# Side-chain replacements in an antibody Fv against Bacillus alkaline phosphatase

The target is Bacillus alkaline phosphatase, or possibly one domain of it: MANLIRKLRHPKEPQNLSFTATSDSISVKWDAVEGATSYNVYRGADKRLDKNVTDTSYVATGMNPDTKLTINVTAVNEAGESPMSEIVTQTEPASTGE

The starting Fv, with heavy and light chains each numbered sequentially: VH: QVQLQESGPGLVKPSETLSLTCTVSGFSLTTGAVHWVRQAPGKGLEWLGVINSEGDTVYNTPFTSRLTISVDTSKNQFSLKLSSVTAADTAVYYCARPTIVAGYHWGQGTLVTVSS VL: EIVLTQSPDFQSVTPKEKVTITCRASQSVSAYLHWYQQKPDQSPKLLIKHASILQSGIPSRFSGSGSGTDFTLTINSLEAEDAATYYCQQVYELPYTFGQGTKLEIK

Predicted complex (target, then binder):
Amino acid sequence: MANLIRKLRHPKEPQNLSFTATSDSISVKWDAVEGATSYNVYRGADKRLDKNVTDTSYVATGMNPDTKLTINVTAVNEAGESPMSEIVTQTEPASTGE
Amino acid sequence: QVQLQESGPGLVKPSETLSLTCTVSGFSLTTGAVHWVRQAPGKGLEWLGVINSEGDTVYNTPFTSRLTISVDTSKNQFSLKLSSVTAADTAVYYCARPTIVAGYHWGQGTLVTVSS
Amino acid sequence: EIVLTQSPDFQSVTPKEKVTITCRASQSVSAYLHWYQQKPDQSPKLLIKHASILQSGIPSRFSGSGSGTDFTLTINSLEAEDAATYYCQQVYELPYTFGQGTKLEIK
């Protein structure tokens, strides 16, 4: 019964979002959500769907230095999509050794 | 494109069993759940139950003794049976399937009238 | 079972006016609340997911707010095509439930 109900309800939103960055990229990670089959990654303040991924990580490349990027992540299972979990990221400043 | 179509007899006699089929096309291998919702004429939406591709079900409390929802994955068909029907079971019956971005793909609905 | 109570049941409105519809849950549903629009002889159409996220293809005059027990759907400048019945639905716990509906008509 409990396992059955878990398979038939919306997943919980991802927890413990964190990021690392270079001057032109960001990498976001989160904890696996029980029962999730994939994750949707939404990019920017307007929350546009960018990617559906099966891992608990996402990388954005080709970014300008010192630039903010809002990321929202949802968990997905057969029953649907969780609410969003948000993290604001920022690339590092440009290298001073240029 | 995911599509759902309800089918079954439009007229059922009181005390008999209402039987409906929902045929799903436009596959996603990971979206197995189908929900059943009904709407009596002039009334609101009523959630009946849900089934996943493995046949696991949850029914709304008033229907636990009369409702059976089942799946035949070889035919991409989901079935609903409601026993011992009365005029109160007259409604448009919908099947609906979750999407990966929340929300549902809804069938067109099929009217079932319970009458002598 | 979580009961959702909408207000008002019915409203006759003038085009271009702002319309507010509320949905109150008998217990917290966090952000697990959706808003649907239904026109006669049609299946319901999802407008807002998870309380506040506007669905693709839905006009920006629609917005949603709230969390926990109190939720609001707003139509910021009503158009004639918005005449319909509106439902909230909680997806926090099974069995899922709908509000009783709010019917909007054009004056």

Every structure and binding effect described here is inferred by computation, and none has been measured.

Round 1. Heavy P98N replaces a CDR-H3 proline that rests against Ala79 in a target loop. The variant has lower predicted affinity than the parent sequence, at this point the starting Fv, and is dropped. The asparagine hydrogen-bonds to the backbone of target Ala79 and touches Gly80, while light His50 picks up target His10. However, two hydrogen bonds disappear, from light Tyr32 to target Glu13 and from light Lys49 to target Tyr42. Removing the ring may disturb the fit more than the new bond repays.

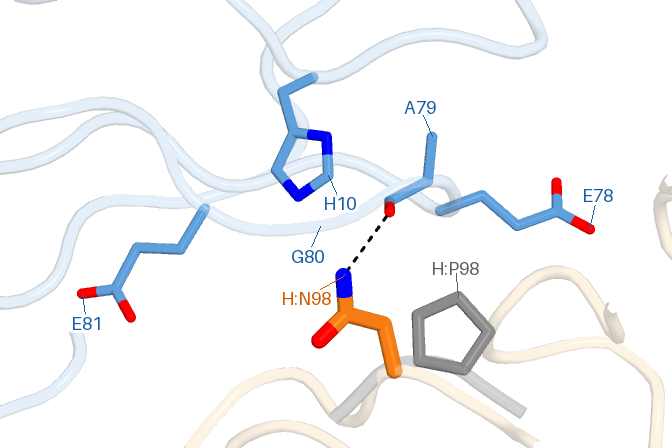
Heavy P98N, with the old side chain in gray, the new one in orange, and target His10 and Glu78 to Glu81 in blue. Here and below, any dashes link polar atoms that lie close in one sampled model; the text counts only contacts that most of the models share.

Round 2. Heavy S53N, heavy D56M and light I53K go in together. In CDR-H2, Ser53 hydrogen-bonds to target Glu78 and Asp56 lies against target Leu4, while light Ile53 in CDR-L2 contacts target Met84. Modeling suggests that the Fv loses a great deal of affinity, so the parent sequence stays. The variant cannot be placed reliably on the target, leaving no contacts to interpret. A charged lysine beside a methionine could be unfavorable, but no single replacement can be blamed.

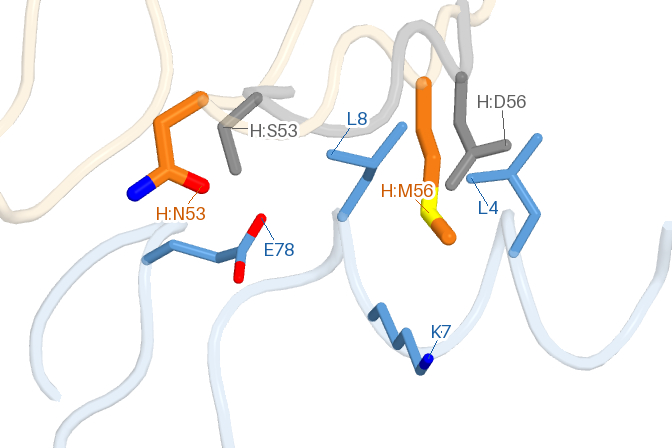
Heavy D56M and S53N, shown with target Leu4, Lys7, Leu8 and Glu78.

Round 3. The heavy chain takes G32Y, I51E and E54D. Gly32 in CDR-H1 only grazes target Glu78; in CDR-H2, Ile51 grazes target Leu8 and Glu54 forms a salt bridge with target Lys7. By prediction this is probably a worse binder, and it is set aside. Heavy Asp54 keeps the bridge, Tyr32 finds no lasting partner, and Glu51 still hardly reaches the target. Heavy Asp56 and light Tyr96 gain contact with target Leu8, but heavy Val58 loses it, and heavy Ser53 gives up its hydrogen bond. A new charge at a hydrophobic position, or the shorter reach of aspartate, may shift CDR-H2.

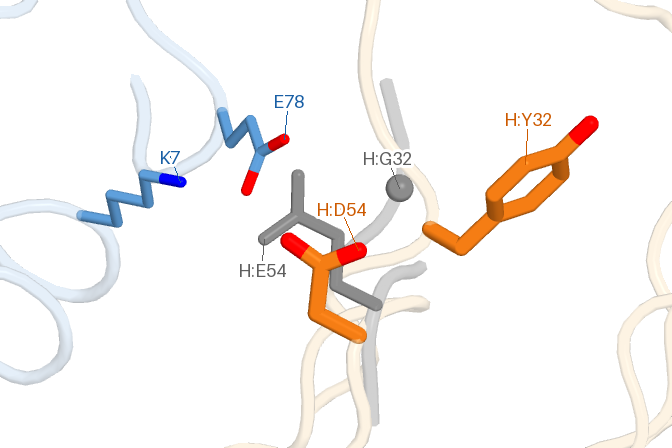
Heavy E54D and G32Y, shown with target Lys7 and Glu78.

Round 4. Heavy G32Y is now made alone, at the glycine that skims target Glu78. The predicted outcome is no real change in binding, and the glycine is kept. Despite its bulk, the tyrosine also just brushes that glutamate. This points to heavy I51E, E54D or the combination as the source of the previous loss.

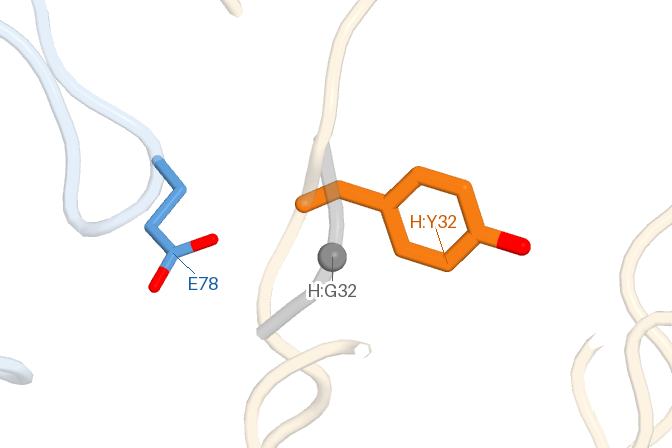
Heavy G32Y, shown with target Glu78.

Round 5. Heavy P98I puts a branched hydrophobic residue in place of the proline against target Ala79. Taken alone, it is expected to bind less tightly than the parent sequence and is not retained. The model gives no dependable arrangement of the complex, so contacts cannot explain the loss. Hydrophobicity by itself seems insufficient here.

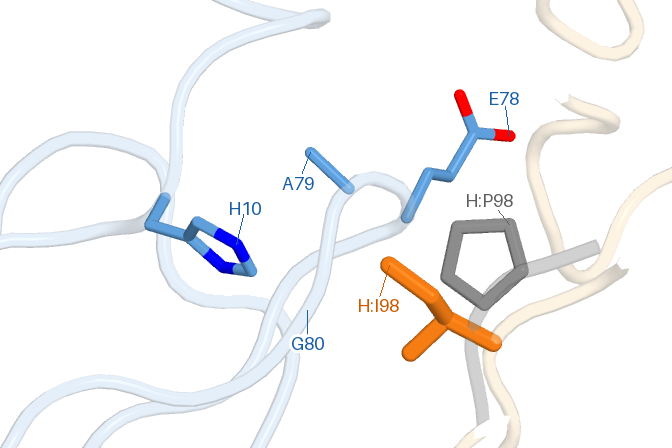
Heavy P98I, shown with target His10, Glu78, Ala79 and Gly80.

Round 6. Light H50F is paired with light V91I. His50 in CDR-L2 lies along target Glu81, Ser82 and Pro83 and hydrogen-bonds to the Glu81 backbone; Val91 in CDR-L3 touches target His10. When the pair is introduced, predicted binding is essentially unchanged, and the parent sequence stands. Both new side chains preserve the packing, although phenylalanine cannot make the hydrogen bond. Light Tyr92 gains a backbone bond to target Arg9, while light Tyr32 loses its bond to target Pro11. The histidine's bond therefore looks dispensable, or at least possible to offset.

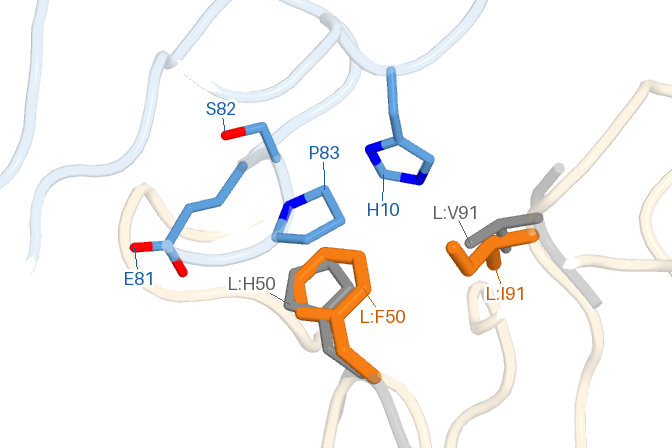
Light H50F and V91I, shown with target His10, Glu81, Ser82 and Pro83.

Round 7. Heavy S53I, heavy V58P and light Y96D are combined. Heavy Ser53 bonds to target Glu78, heavy Val58 contacts target Leu8, and light Tyr96 in CDR-L3 lightly brushes target Leu8, Arg9 and His10. The variant's computed affinity is similar to that of the parent sequence, and it is not carried forward. Heavy Ile53 makes no stable contact, but heavy Asn52 takes over the bond to target Glu78. Heavy Pro58 stays on target Leu8, joined by heavy Asp56, and light Asp96 hydrogen-bonds to target His10. Gains and losses plausibly cancel.

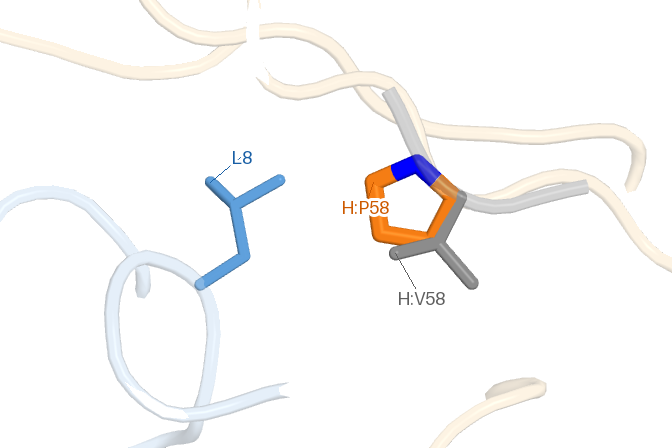
Heavy V58P, shown with target Leu8.

Round 8. Heavy I100P comes with light H50V. Ile100 in CDR-H3 bonds through its backbone to target Asn40 and leans on target Val76, both strand residues; light His50 covers target Glu81 to Pro83. Modeling suggests that the Fv gains affinity, and this becomes the parent sequence. The proline keeps the backbone bond, though not the Val76 contact here, and the valine keeps the loop packing without the histidine's bond. Light Tyr96 now bonds to the backbone of target Leu8, while the light-chain bonds to target Glu13 and Tyr42 go. Proline may stiffen CDR-H3, or valine may fit the target loop more easily, but their contributions cannot be separated.

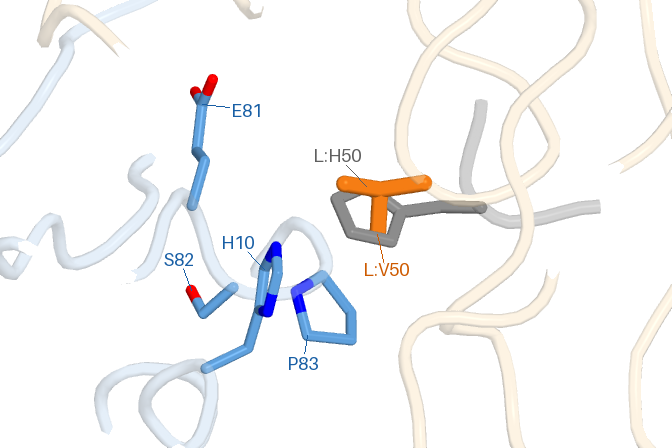
Light H50V, shown with target His10, Glu81, Ser82 and Pro83.

Round 9. Light Y32L replaces a CDR-L1 tyrosine that sits against target His10 and Pro83 and hydrogen-bonds to the Pro11 backbone. The model marks this as probably a worse binder, so the tyrosine stays. Leucine keeps both packing partners and adds target Ser82, but cannot form the bond. Light Val50 also loses target Ser82 and Pro83, although light Lys49 regains its bond to target Tyr42. The tyrosine likely both ties down one target loop and supports packing on the other.

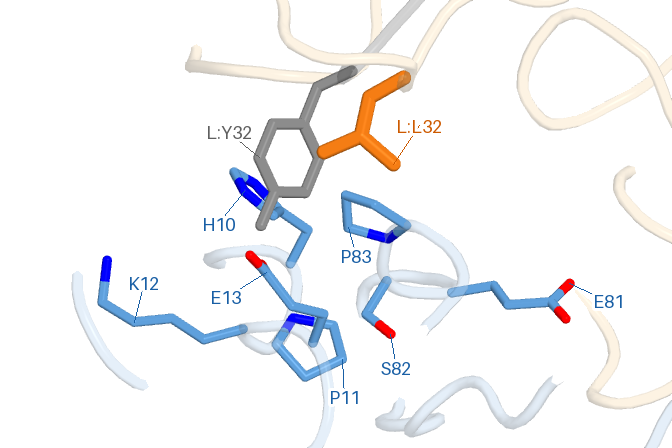
Light Y32L, shown with target His10 to Glu13 and Glu81 to Pro83.

Round 10. Heavy N52Y and light V50N alter two separate patches, the asparagine against target Leu8 and the valine along target Glu81 to Pro83. The predicted outcome is a large loss of binding, and neither is kept. No trustworthy bound structure emerges. A tyrosine might crowd the target helix, but there are no contacts to confirm that.

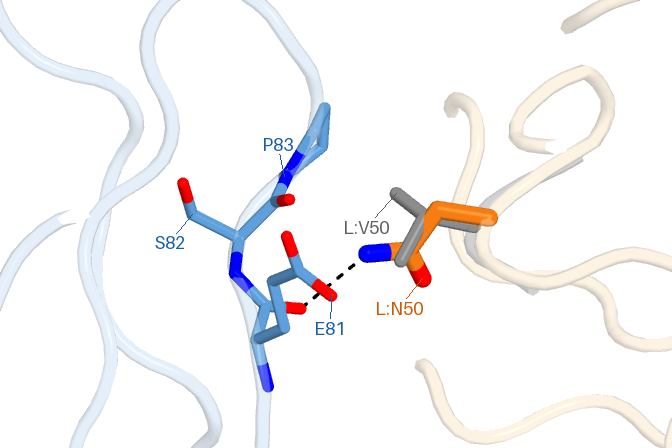
Light V50N, shown with target Glu81, Ser82 and Pro83.

Round 11. Light V50N returns with light L94G, replacing the valine on target Glu81 to Pro83 and a CDR-L3 leucine on target Leu8. This variant is expected to bind less tightly than the parent sequence and is dropped. Light Asn50 hydrogen-bonds to the backbones of target Glu81 and Ser82 and packs against Ser82 and Pro83, while the glycine has no lasting contact. Heavy Tyr104 adds a bond to target His10. The asparagine's bonds may not repay the cost of stripping water from its amide, or the glycine may loosen CDR-L3.

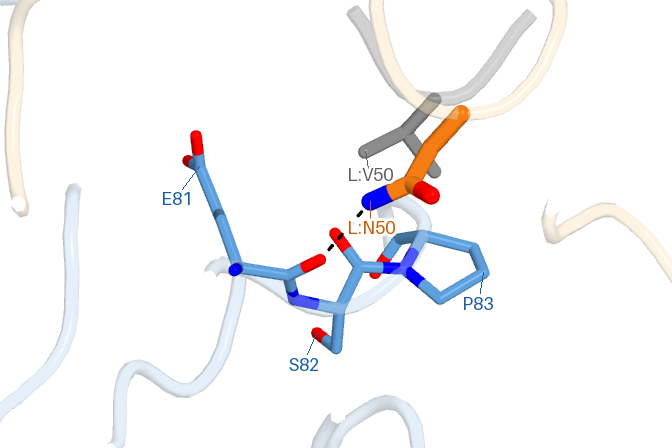
Light V50N beside the target segment Glu81 to Pro83.

Round 12. Light L94S changes only the leucine that touches target Leu8. When it is introduced, modelled binding is essentially unchanged, and the leucine remains. Serine makes no stable contact, so this piece of packing seems to be worth little. The previous loss then more likely reflects light Asn50 or something particular to glycine, such as its flexibility.

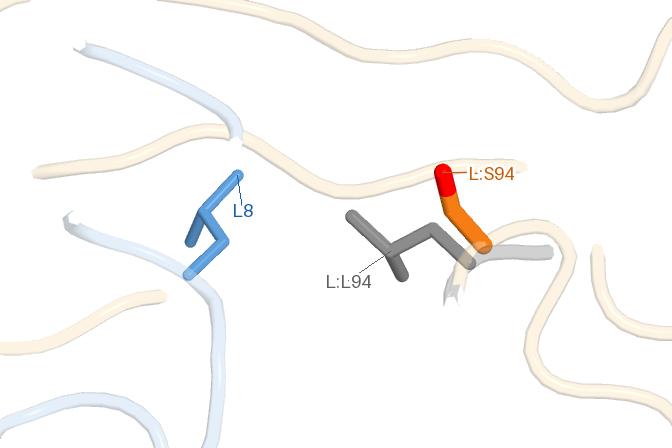
Light L94S, shown with target Leu8.

Round 13. The heavy chain takes T31N, P98F and V101T. Thr31 in CDR-H1 has no regular partner; in CDR-H3, Pro98 rests on target Ala79 and Val101 on the target strand residues Leu49 and Asn52. The variant has higher predicted affinity, and all three replacements enter the parent sequence. Heavy Asn31 remains unengaged, and heavy Thr101 keeps only target Asn52 in this model. Heavy Phe98 spreads across target Val76, Gly80 and Glu81. That broader aromatic contact is an appealing explanation, although the round does not isolate it.

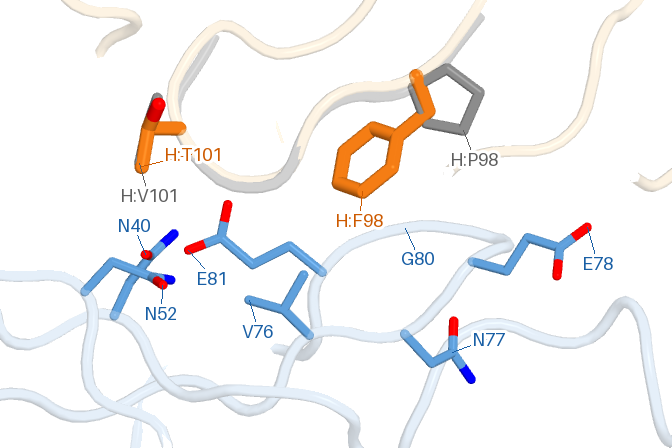
Heavy P98F and V101T, shown with target Asn40, Asn52, Val76 to Glu78, Gly80 and Glu81.

Round 14. Light Y96V replaces the tyrosine that now hydrogen-bonds to the backbone of target Leu8. Modeling suggests that the Fv loses affinity, and the tyrosine is retained. Valine makes no persistent contact, and heavy Thr101 also slips off target Asn52. Since aspartate was tolerated here in round 7, albeit alongside other replacements, what matters may be a polar group able to bond to this stretch of the target.

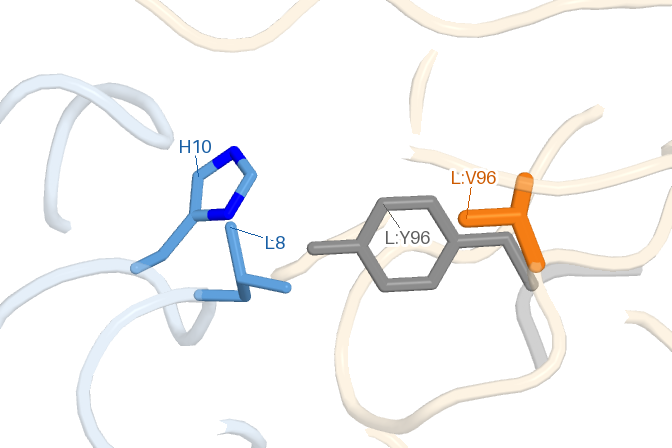
Light Y96V, shown with target Leu8 and His10.

Round 15. Heavy F98H exchanges the phenyl ring on target Val76, Gly80 and Glu81 for an imidazole. By prediction this is probably a better binder, and it becomes the parent sequence. The histidine settles against target Ala79 and Gly80 with no new hydrogen bond, so the contacts do not readily explain the gain. Given the earlier losses with asparagine and isoleucine, a compact ring may best suit this loop, where small residues leave polar backbone exposed.

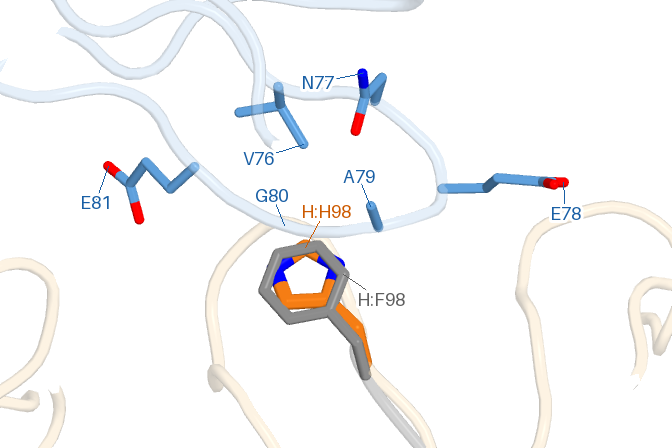
Heavy F98H, shown with target Val76 through Glu81.

Round 16. Light Y32L is combined with light L94Y. The tyrosine contacts target His10 and Pro83 and bonds to the Pro11 backbone, and the leucine touches target Leu8. The predicted outcome is a large loss of binding, so the parent sequence holds. Light Leu32 again trades the hydrogen bond for contact with target Ser82, while light Tyr94 packs against target Leu8 and bonds to its backbone. Heavy Asn52 gains target Leu8, but heavy Val50 loses it, heavy Val58 leaves target Leu4, and light Val91 loses its backbone bond to target His10. The larger residue at light 94 may displace the target helix, compounding the cost of Y32L.

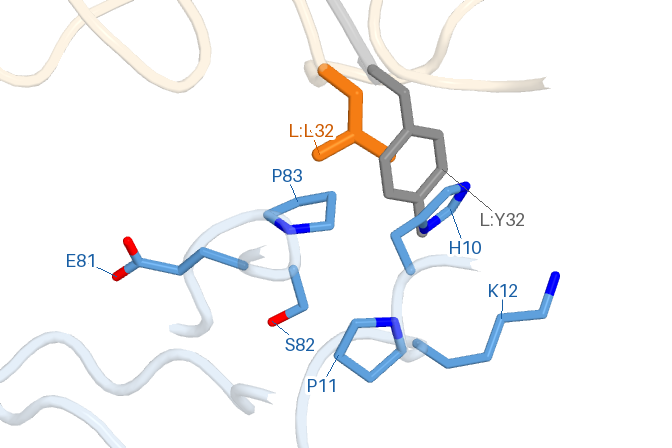
Light Y32L, shown with target His10 to Lys12 and Glu81 to Pro83.

The best design overall comes from round 15 and carries heavy T31N, P98H, I100P and V101T with light H50V. It is predicted to bind far better than the starting Fv, with moderate confidence in the modelled interface.

Its sequence is: VH: QVQLQESGPGLVKPSETLSLTCTVSGFSLTNGAVHWVRQAPGKGLEWLGVINSEGDTVYNTPFTSRLTISVDTSKNQFSLKLSSVTAADTAVYYCARHTPTAGYHWGQGTLVTVSS VL: EIVLTQSPDFQSVTPKEKVTITCRASQSVSAYLHWYQQKPDQSPKLLIKVASILQSGIPSRFSGSGSGTDFTLTINSLEAEDAATYYCQQVYELPYTFGQGTKLEIK

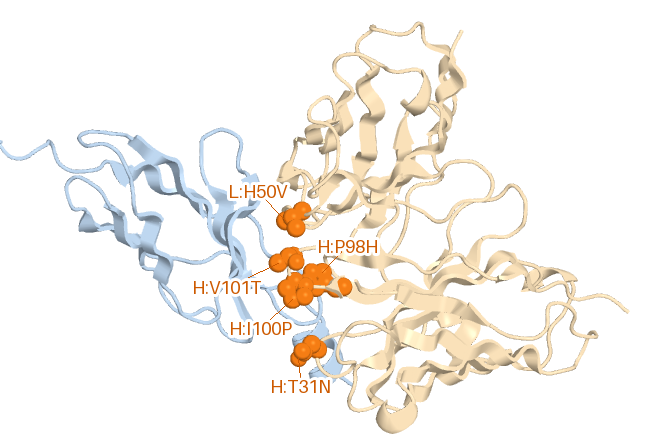
The final complex, with the target in pale blue, the Fv in pale orange and the side chains that differ from the start as orange spheres.

The predictions favor a binder that fits closely along the target loop from Ala79 to Met84. At heavy 98 they prefer a compact ring, with histidine the best of those tried. At light 50 they favor packing over extra hydrogen bonds, valine having arrived together with heavy Pro100, which holds target Asn40 through its backbone and touches Val76 in the final model. Light Lys49 supplies a positive charge for target Glu81, and light Ile53 a hydrophobic surface for target Tyr42 and Met84.

Around the target helix and the loop after it, the models favor tyrosine at light 32 and a hydrogen-bonding side chain such as tyrosine at light 96, with light Val91 against target His10. Heavy Glu54 pairs with target Lys7, while heavy Val50, Asn52, Asp56 and Val58 cover target Leu4 and Leu8. Tyrosine at heavy 32 and serine at light 94 appear neutral. The predictions argue against leucine at light 32, valine at light 96, and asparagine or isoleucine at heavy 98. Less certainly, because these were seen only in combinations, they disfavor asparagine at light 50, a bulky residue at heavy 52, and new charges at heavy 51 or light 53.